Q: The target is a sigma factor from Eubacteriales: MNREEEIRLVRKAVRGNPDAYGQLIRQYQEYLYRMAFLQMKNEQDALDLVGSVILKGYQNIKDLKNPEWFKTWICLHRRVPDPLCQNRVRRTVLRRVPHRRHRESLS

The starting nanobody, numbered sequentially rather than by an antibody scheme, is: QVQLVESGGGLVQPGGRLRLSCAASGFTSRILIMQWYRQSPGTERELVAAILASGRGTDYGDSVKGRFTISRDNAKTTVYLEMNSLKPEDTATYYCSAWALNDQYWGRGTQVTVSS

This is the structural model for those sequences.
């Protein structure tokens, strides 16, 4: 998928289109899993983390201001962990920016 | 072949209840999340409920929280949506969806109509 096509899909997903969101995630889900496994060192915990990232990304993509930032935005190291995170130590690694409370936290 | 088959939809009176089922089969990759979405004519599909494939986490849309419960059968890849205290605004086509490591999949949908 080229950059222009990705930006088009991001704009559709920002407006709530679940099929566009699905096409975007298809590009990244294997990468997200590898990063989650390196972090969690447990297959089921990594699957749960990726699942949580995908779900929260769908719910929050409406707040993404610049479509070009999608990859960084969905990356595990830039997502605030949701309540589905398994333990506090791993939540600390995932916490970067509390973007829910500030409009400029869309990176 | 991957299949998601919904069942349990129908016509019900306000305040009634229904149980939807979604049977998943043919998956060759690990499933991450199973979800219920719904769509009324002229609107976008909206998330109703989600459950991690492990069963260790759930989430709900604000309009259904406290009334709907998502669960799964640990022995089978089947997901349920228990719908209680149904309202006319719950009328929609309900879709099952699954995220696997390789792709997202959708069922064909089942109609729920809440009307007196």
């Amino acid at each position: 998928m080229n950059r222009e096509e990705e930006i088009r899909l991001v704009r559709k997903a920002v407006r709530g289109n679940p099929d566009a969101y699905g096409q975007l995630i298809r590009q990244y889900q294997e990468y997200l899993y590898r990063m989650a496994f390196l972090q969690m060192k447990n297959e089921q915990d990594a699957l749960d983390l990726v699942g949580s990232v995908i779900l929260k990304g769908y719910q929050n993509i409406k707040d993404l201001k610049n479509p070009e930032w999608f990859k960084t935005w969905i990356c595990l190291h830039r997502r605030v962990p949701d309540p589905l995170c398994q333990n506090r130590v791993r939540r600390t690694v995932l916490r970067r920016v509390p973007h829910r409370r500030h409009r400029e936290s869309l990176s | 072949q991957v299949q998601l088959v919904e069942s349990g939809g129908g016509l019900v009176q306000p305040g009634g209840r229904l149980r939807l089922s979604c049977a998943a089969s043919g998956f060759t990759s690990r499933i991450l999340i199973m979800q219920w979405y719904r769509q009324s004519p002229g609107t976008e599909r909206e998330l109703v409920a989600a459950i991690l494939a492990s069963g260790r986490g759930t989430d709900y849309g604000d309009s259904v929280k406290g009334r709907f419960t998502i669960s799964r059968d640990n022995a089978k890849t089947t997901v349920y949506l228990e719908m209680n205290s149904l309202k006319p605004e719950d009328t929609a086509t309900y879709y099952c969806s699954a995220w696997a490591l390789n792709d997202q999949y959708w069922g064909r949908g089942t109609q729920v109509t809440v009307s007196s």

A: All structures and binding changes here are computed predictions, not measurements.

Q: What does Gln104Tyr do in the binder's CDR3?

A: Gln104 only grazes target Pro18 and Gly22. The candidate is predicted to bind better and becomes the working design. Tyrosine hydrogen-bonds to the side chain and backbone of target Asp19 and lies against Asp19, Gly22, Gln23 and Arg26. Its ring probably covers helix surface that glutamine leaves bare.

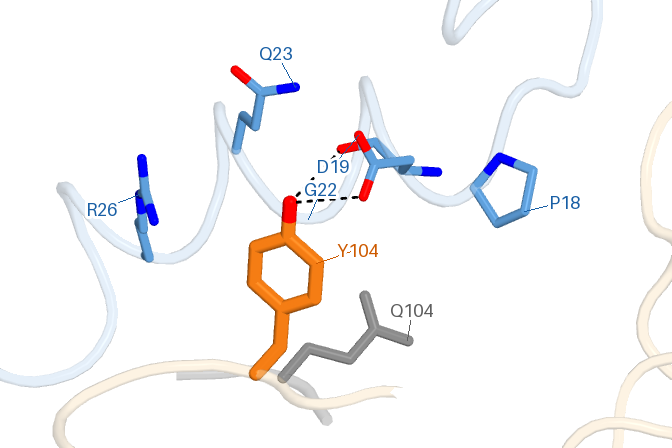
Gln104Tyr, with the old side chain gray, the new one orange, and target Pro18, Asp19, Gly22, Gln23 and Arg26 blue. Throughout, dashed lines are the polar contacts of just the one model drawn; the text goes by what most predictions agree on, which may be fewer bonds.

Q: How about Ala50Asn in CDR2 with Asn102Gly in CDR3?

A: Ala50 rests on target Leu55, and Asn102 brushes target Gln29. Predicted binding is far worse, so neither is kept. Asn50 still meets Leu55, but binder Leu101 loses its contacts with target Gln29 and Leu47. A polar amide beside leucine or a looser loop could be responsible.

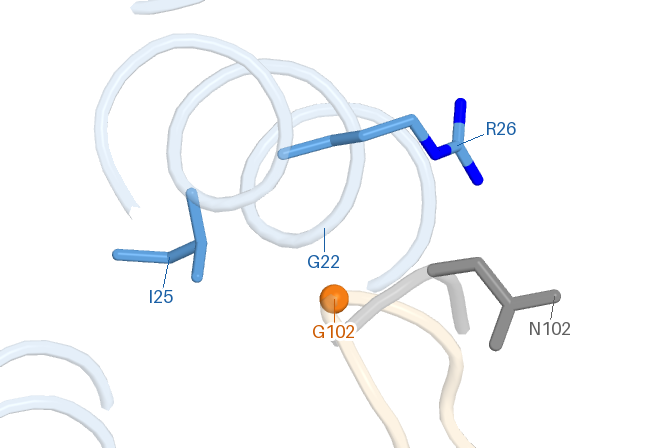
Asn102Gly, with the old binder laid onto the new pose, and target Gly22, Ile25 and Arg26.

Q: And Arg56Gln in CDR2?

A: Arg56 forms salt bridges with target Asp45 and Asp48. The prediction is essentially unchanged, and arginine stays. Glutamine makes no lasting contact, suggesting that those bridges add little overall.

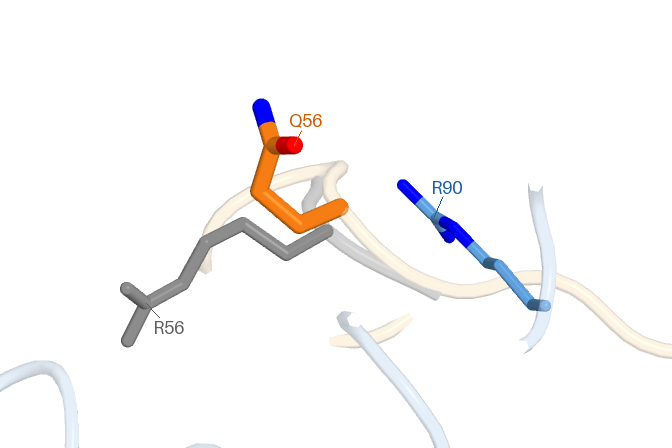
Arg56Gln, with the old binder overlaid on the new pose, and target Arg90.

Q: What about Leu52Trp in CDR2 with Ala100Tyr in CDR3?

A: Leu52 sits against target Asp48 and Gly51, while Ala100's backbone hydrogen-bonds to target Gln29. This pair is predicted to bind far worse and is dropped. Tryptophan adds hydrogen bonds to target Asp48 and Ser52, but Tyr100 loses the backbone bond, and binder Ile33 shifts from target Gly51 and Ile54 to Leu55. Either large ring may displace its neighbors.

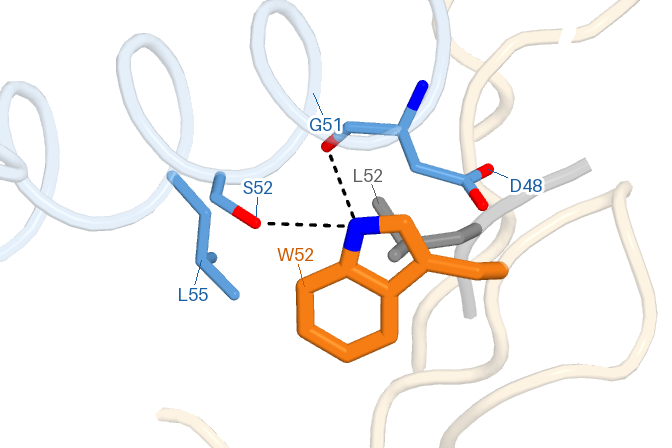
Leu52Trp with target Asp48, Gly51, Ser52 and Leu55.

Q: What happens with Leu101Ile and Tyr104Arg in CDR3?

A: Leu101 touches target Tyr33 and Leu47 and bonds through its backbone to Gln29; Tyr104 spans target Asp19 to Arg26. The candidate is predicted to bind worse, leaving the working design as it is. Isoleucine loses the Gln29 bond, and arginine holds only the backbone of target Pro18. Losing tyrosine's broad contact plausibly contributes.

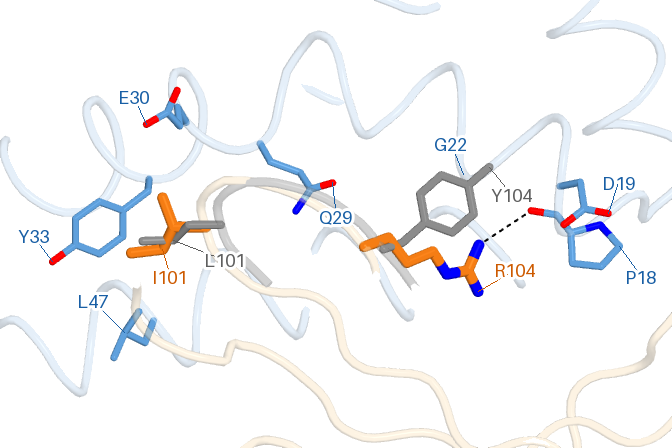
Leu101Ile and Tyr104Arg with target Pro18, Asp19, Gln29, Glu30 and Tyr33.

Q: And Leu52Phe with Asp103Leu in CDR3?

A: Leu52 contacts target Asp48 and Gly51, and Asp103 forms a salt bridge with target Arg26. Modelled binding is far worse, so both are discarded. Phenylalanine also reaches target Ser52 and Leu55, but Leu103 finds no stable partner. The lost charge pair, the added bulk or both may matter.

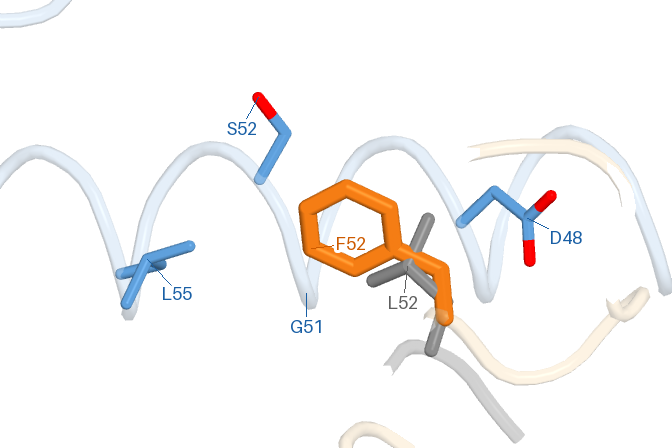
Leu52Phe with target Asp48, Gly51, Ser52 and Leu55.

Q: What does Ala50Ser do alone?

A: Ala50's methyl group meets target Leu55. With serine, the nanobody is predicted to bind far worse, so alanine stays. Serine still touches Leu55, and the contacts don't explain the drop. Burying a hydroxyl against a hydrophobic side chain may be costly.

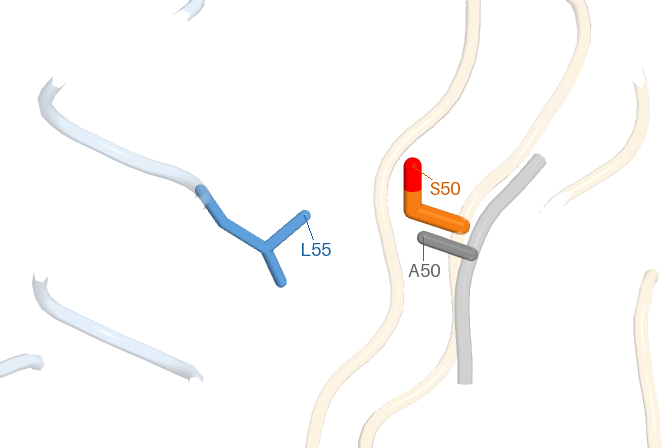
Ala50Ser with target Leu55.

Q: How about Gln35Asn in CDR1?

A: Gln35 scarcely reaches target Leu55. Predicted binding is about the same, and the substitution is not adopted. The shorter asparagine has no steady contact, but there was probably little to lose.

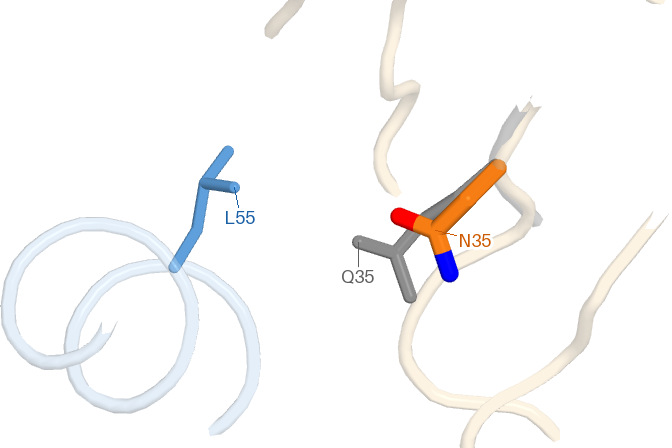
Gln35Asn with target Leu55.

Q: What about Leu32Phe in CDR1 with Trp99Tyr in CDR3?

A: Leu32 touches target Leu47 and Val50; Trp99 lies against target Tyr21, Gly22, Ile25 and Ile54. Together the substitutions are predicted to bind better, and both enter the working design. Phe32 keeps leucine's partners and adds target Gln29, Tyr33 and Ile54, while Tyr99 retains Gly22, Ile25 and Ile54. The two rings may share this largely hydrophobic surface more snugly, though neither can be credited alone.

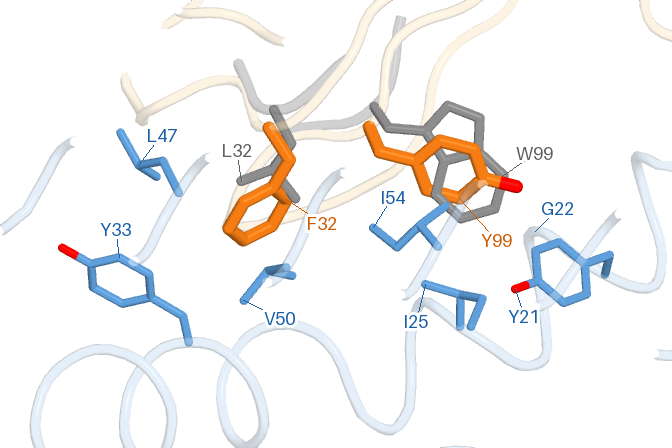
Trp99Tyr and Leu32Phe with target Tyr21, Gly22, Ile25, Tyr33, Leu47, Val50 and Ile54.

Q: And Arg56Val?

A: Arg56 still pairs with target Asp45 and Asp48. The prediction hardly moves, so arginine remains. Valine has no regular partner, while the backbones of binder Ala53 and Ser54 gain hydrogen bonds to Asp48. As with glutamine, the salt bridges appear dispensable.

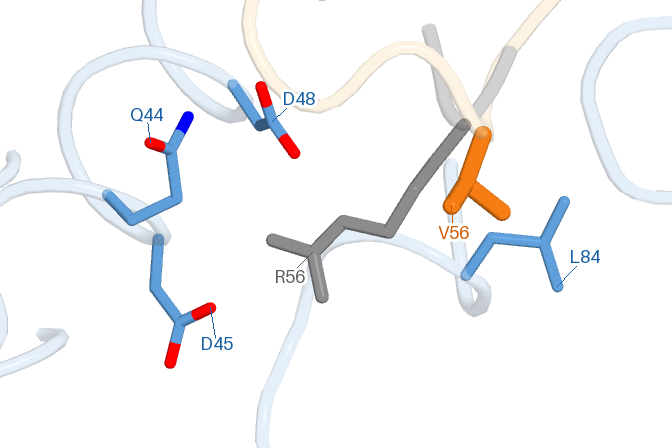
Arg56Val with target Gln44, Asp45, Asp48 and Leu84.

Q: What happens with Leu52Gly and Asp103Glu?

A: Leu52 covers target Asp48 and Gly51. Asp103 pairs with target Arg26 and bonds through its backbone to Gln29. The candidate is predicted to bind far worse and is set aside. Glycine only grazes Asp48, and glutamate only grazes Arg26. Negative charge alone seems insufficient to hold that bridge, although removing leucine's packing could also explain the result.

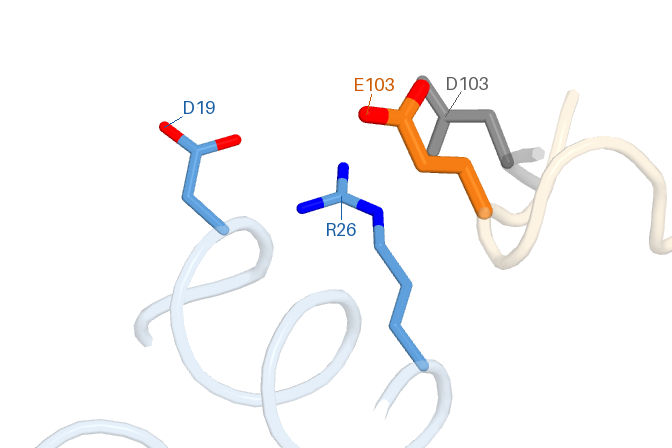
Asp103Glu, with the old binder laid onto the new pose, and target Asp19 and Arg26.

Q: How about Tyr99Leu with Tyr104Gln?

A: Tyr99 contacts target Gly22, Ile25 and Ile54; Tyr104 bonds to target Asp19 and lies along Gly22, Gln23 and Arg26. Binding is expected to be far worse, so both tyrosines stay. Leu99 keeps only Ile54, and Gln104 just brushes Gly22. Without the two rings, the binder probably loses much of its hold on that helix.

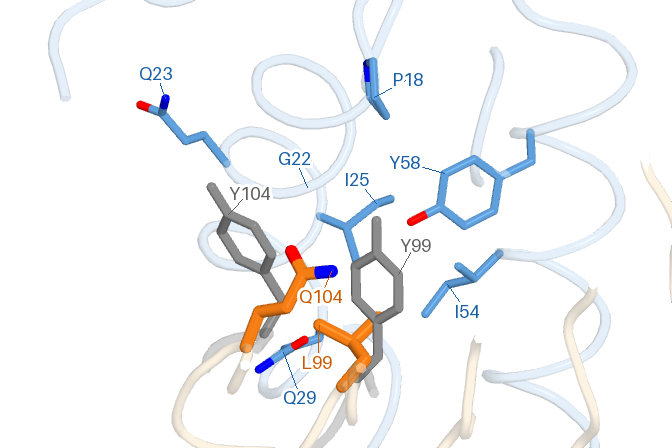
Tyr99Leu and Tyr104Gln with target Gly22, Gln23, Ile25 and Ile54.

Q: And Leu101Gly with Asn102Ala?

A: Leu101 touches target Glu30 and Tyr33, with a backbone bond to Gln29. Asn102 lightly skims target Arg26, Gln29 and Glu30. This candidate is predicted to bind better and becomes the working design. Gly101 preserves the backbone bond, Ala102 settles against Glu30, and binder Arg30 gains a hydrogen bond to target Tyr33. Smaller side chains may let the loops seat more closely, but their separate effects are unknown.

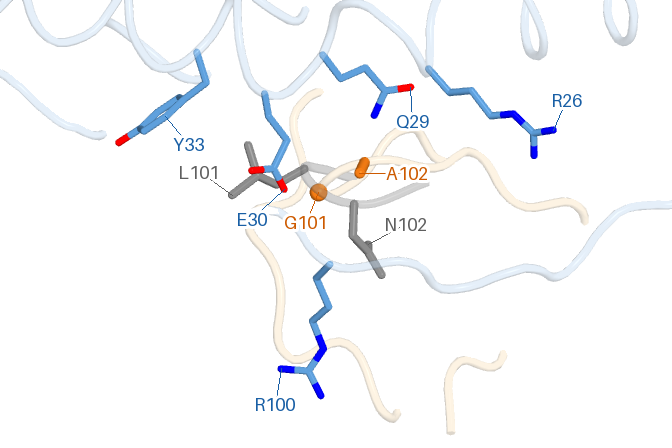
Leu101Gly and Asn102Ala with target Arg26, Gln29, Glu30 and Tyr33.

Q: What does Tyr105Lys do in CDR3?

A: Tyr105 has no consistent contact with the target. Predicted binding is worse, and tyrosine is retained. Lysine has no partner either, yet binder Arg30 loses its salt bridge to target Glu43, Phe32 leaves target Ile54, and Tyr104 loses its bond to target Asp19's backbone. The effect may be indirect, through loop shape.

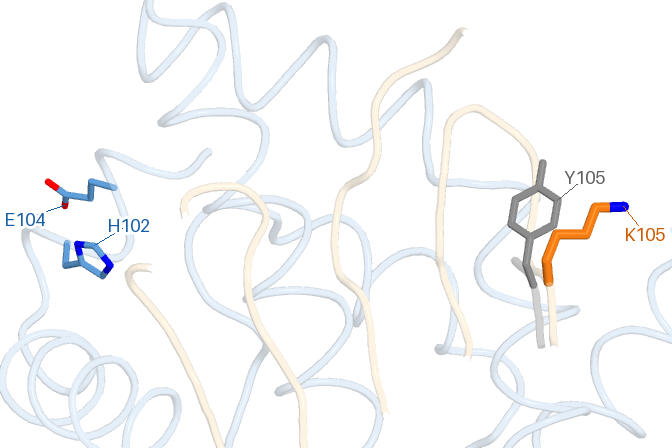
Tyr105Lys with target His102 and Glu104.

Q: How about Ser29Thr in CDR1?

A: Ser29 does not steadily engage the target. The candidate is predicted to bind about as well, and serine stays. Threonine makes no lasting contact either, so its extra methyl probably has nothing to meet.

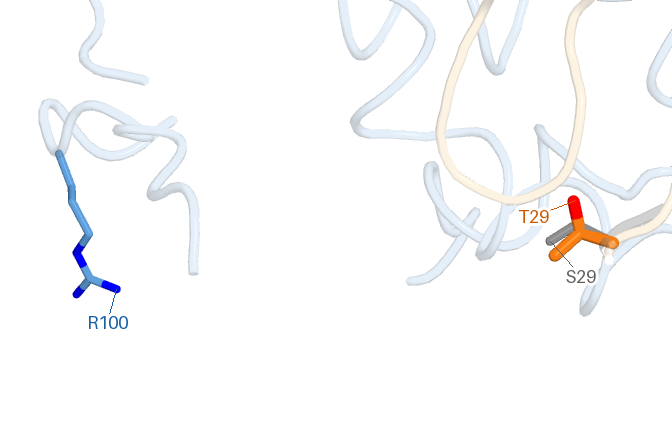
Ser29Thr with target Arg100.

Q: And Ala50Val with Arg56Gly?

A: Ala50 rests on target Leu55, while Arg56 now only brushes target Gln44, Asp45 and Asp48. The pair is predicted to bind far worse and is not kept. Its placement on the target is too uncertain for contacts to be read. Valine might crowd Leu55, or glycine might loosen CDR2.

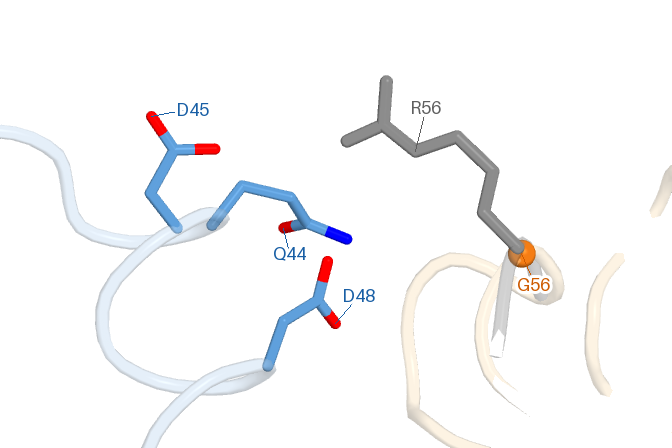
Arg56Gly with target Gln44, Asp45 and Asp48.

Q: Which design comes out best overall?

A: The one carrying Leu32Phe, Trp99Tyr, Leu101Gly, Asn102Ala and Gln104Tyr. It is predicted to bind far better than the start, with a confidently modelled interface: QVQLVESGGGLVQPGGRLRLSCAASGFTSRIFIMQWYRQSPGTERELVAAILASGRGTDYGDSVKGRFTISRDNAKTTVYLEMNSLKPEDTATYYCSAYAGADYYWGRGTQVTVSS

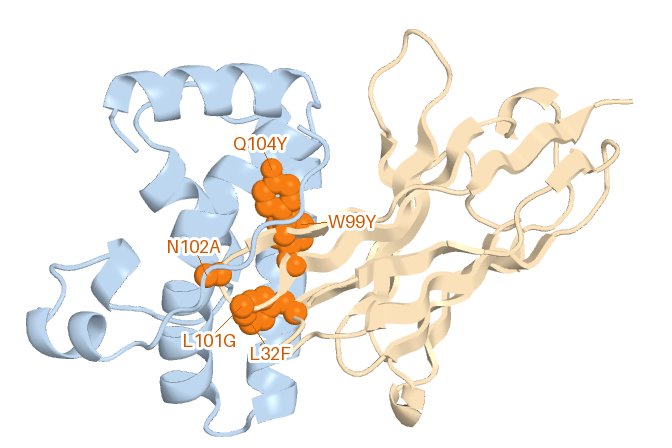
The final complex, with the target pale blue, the binder pale orange and the substituted side chains as orange spheres.

Q: What does this target want from a binder?

A: The predictions favor aromatic side chains laid across its helices: binder Phe32 against target Tyr33, Leu47, Val50 and Ile54, Tyr99 against target Gly22, Ile25 and Ile54, and Tyr104 hydrogen-bonded to target Asp19. Only Tyr104's benefit is shown in isolation. They also favor small residues together at binder positions 101 and 102, with backbone bonds from CDR3 to target Gln29.

In the binder, keep the small, nonpolar Ala50 against target Leu55, where even serine is costly, and avoid lysine in place of Tyr105. Leu52 and Asp103, the partner of target Arg26, also look worth preserving, as does the small Ala100, though that evidence comes from paired substitutions. Binder positions 29, 35 and 56 tolerate the single substitutions tried, with no predicted gain.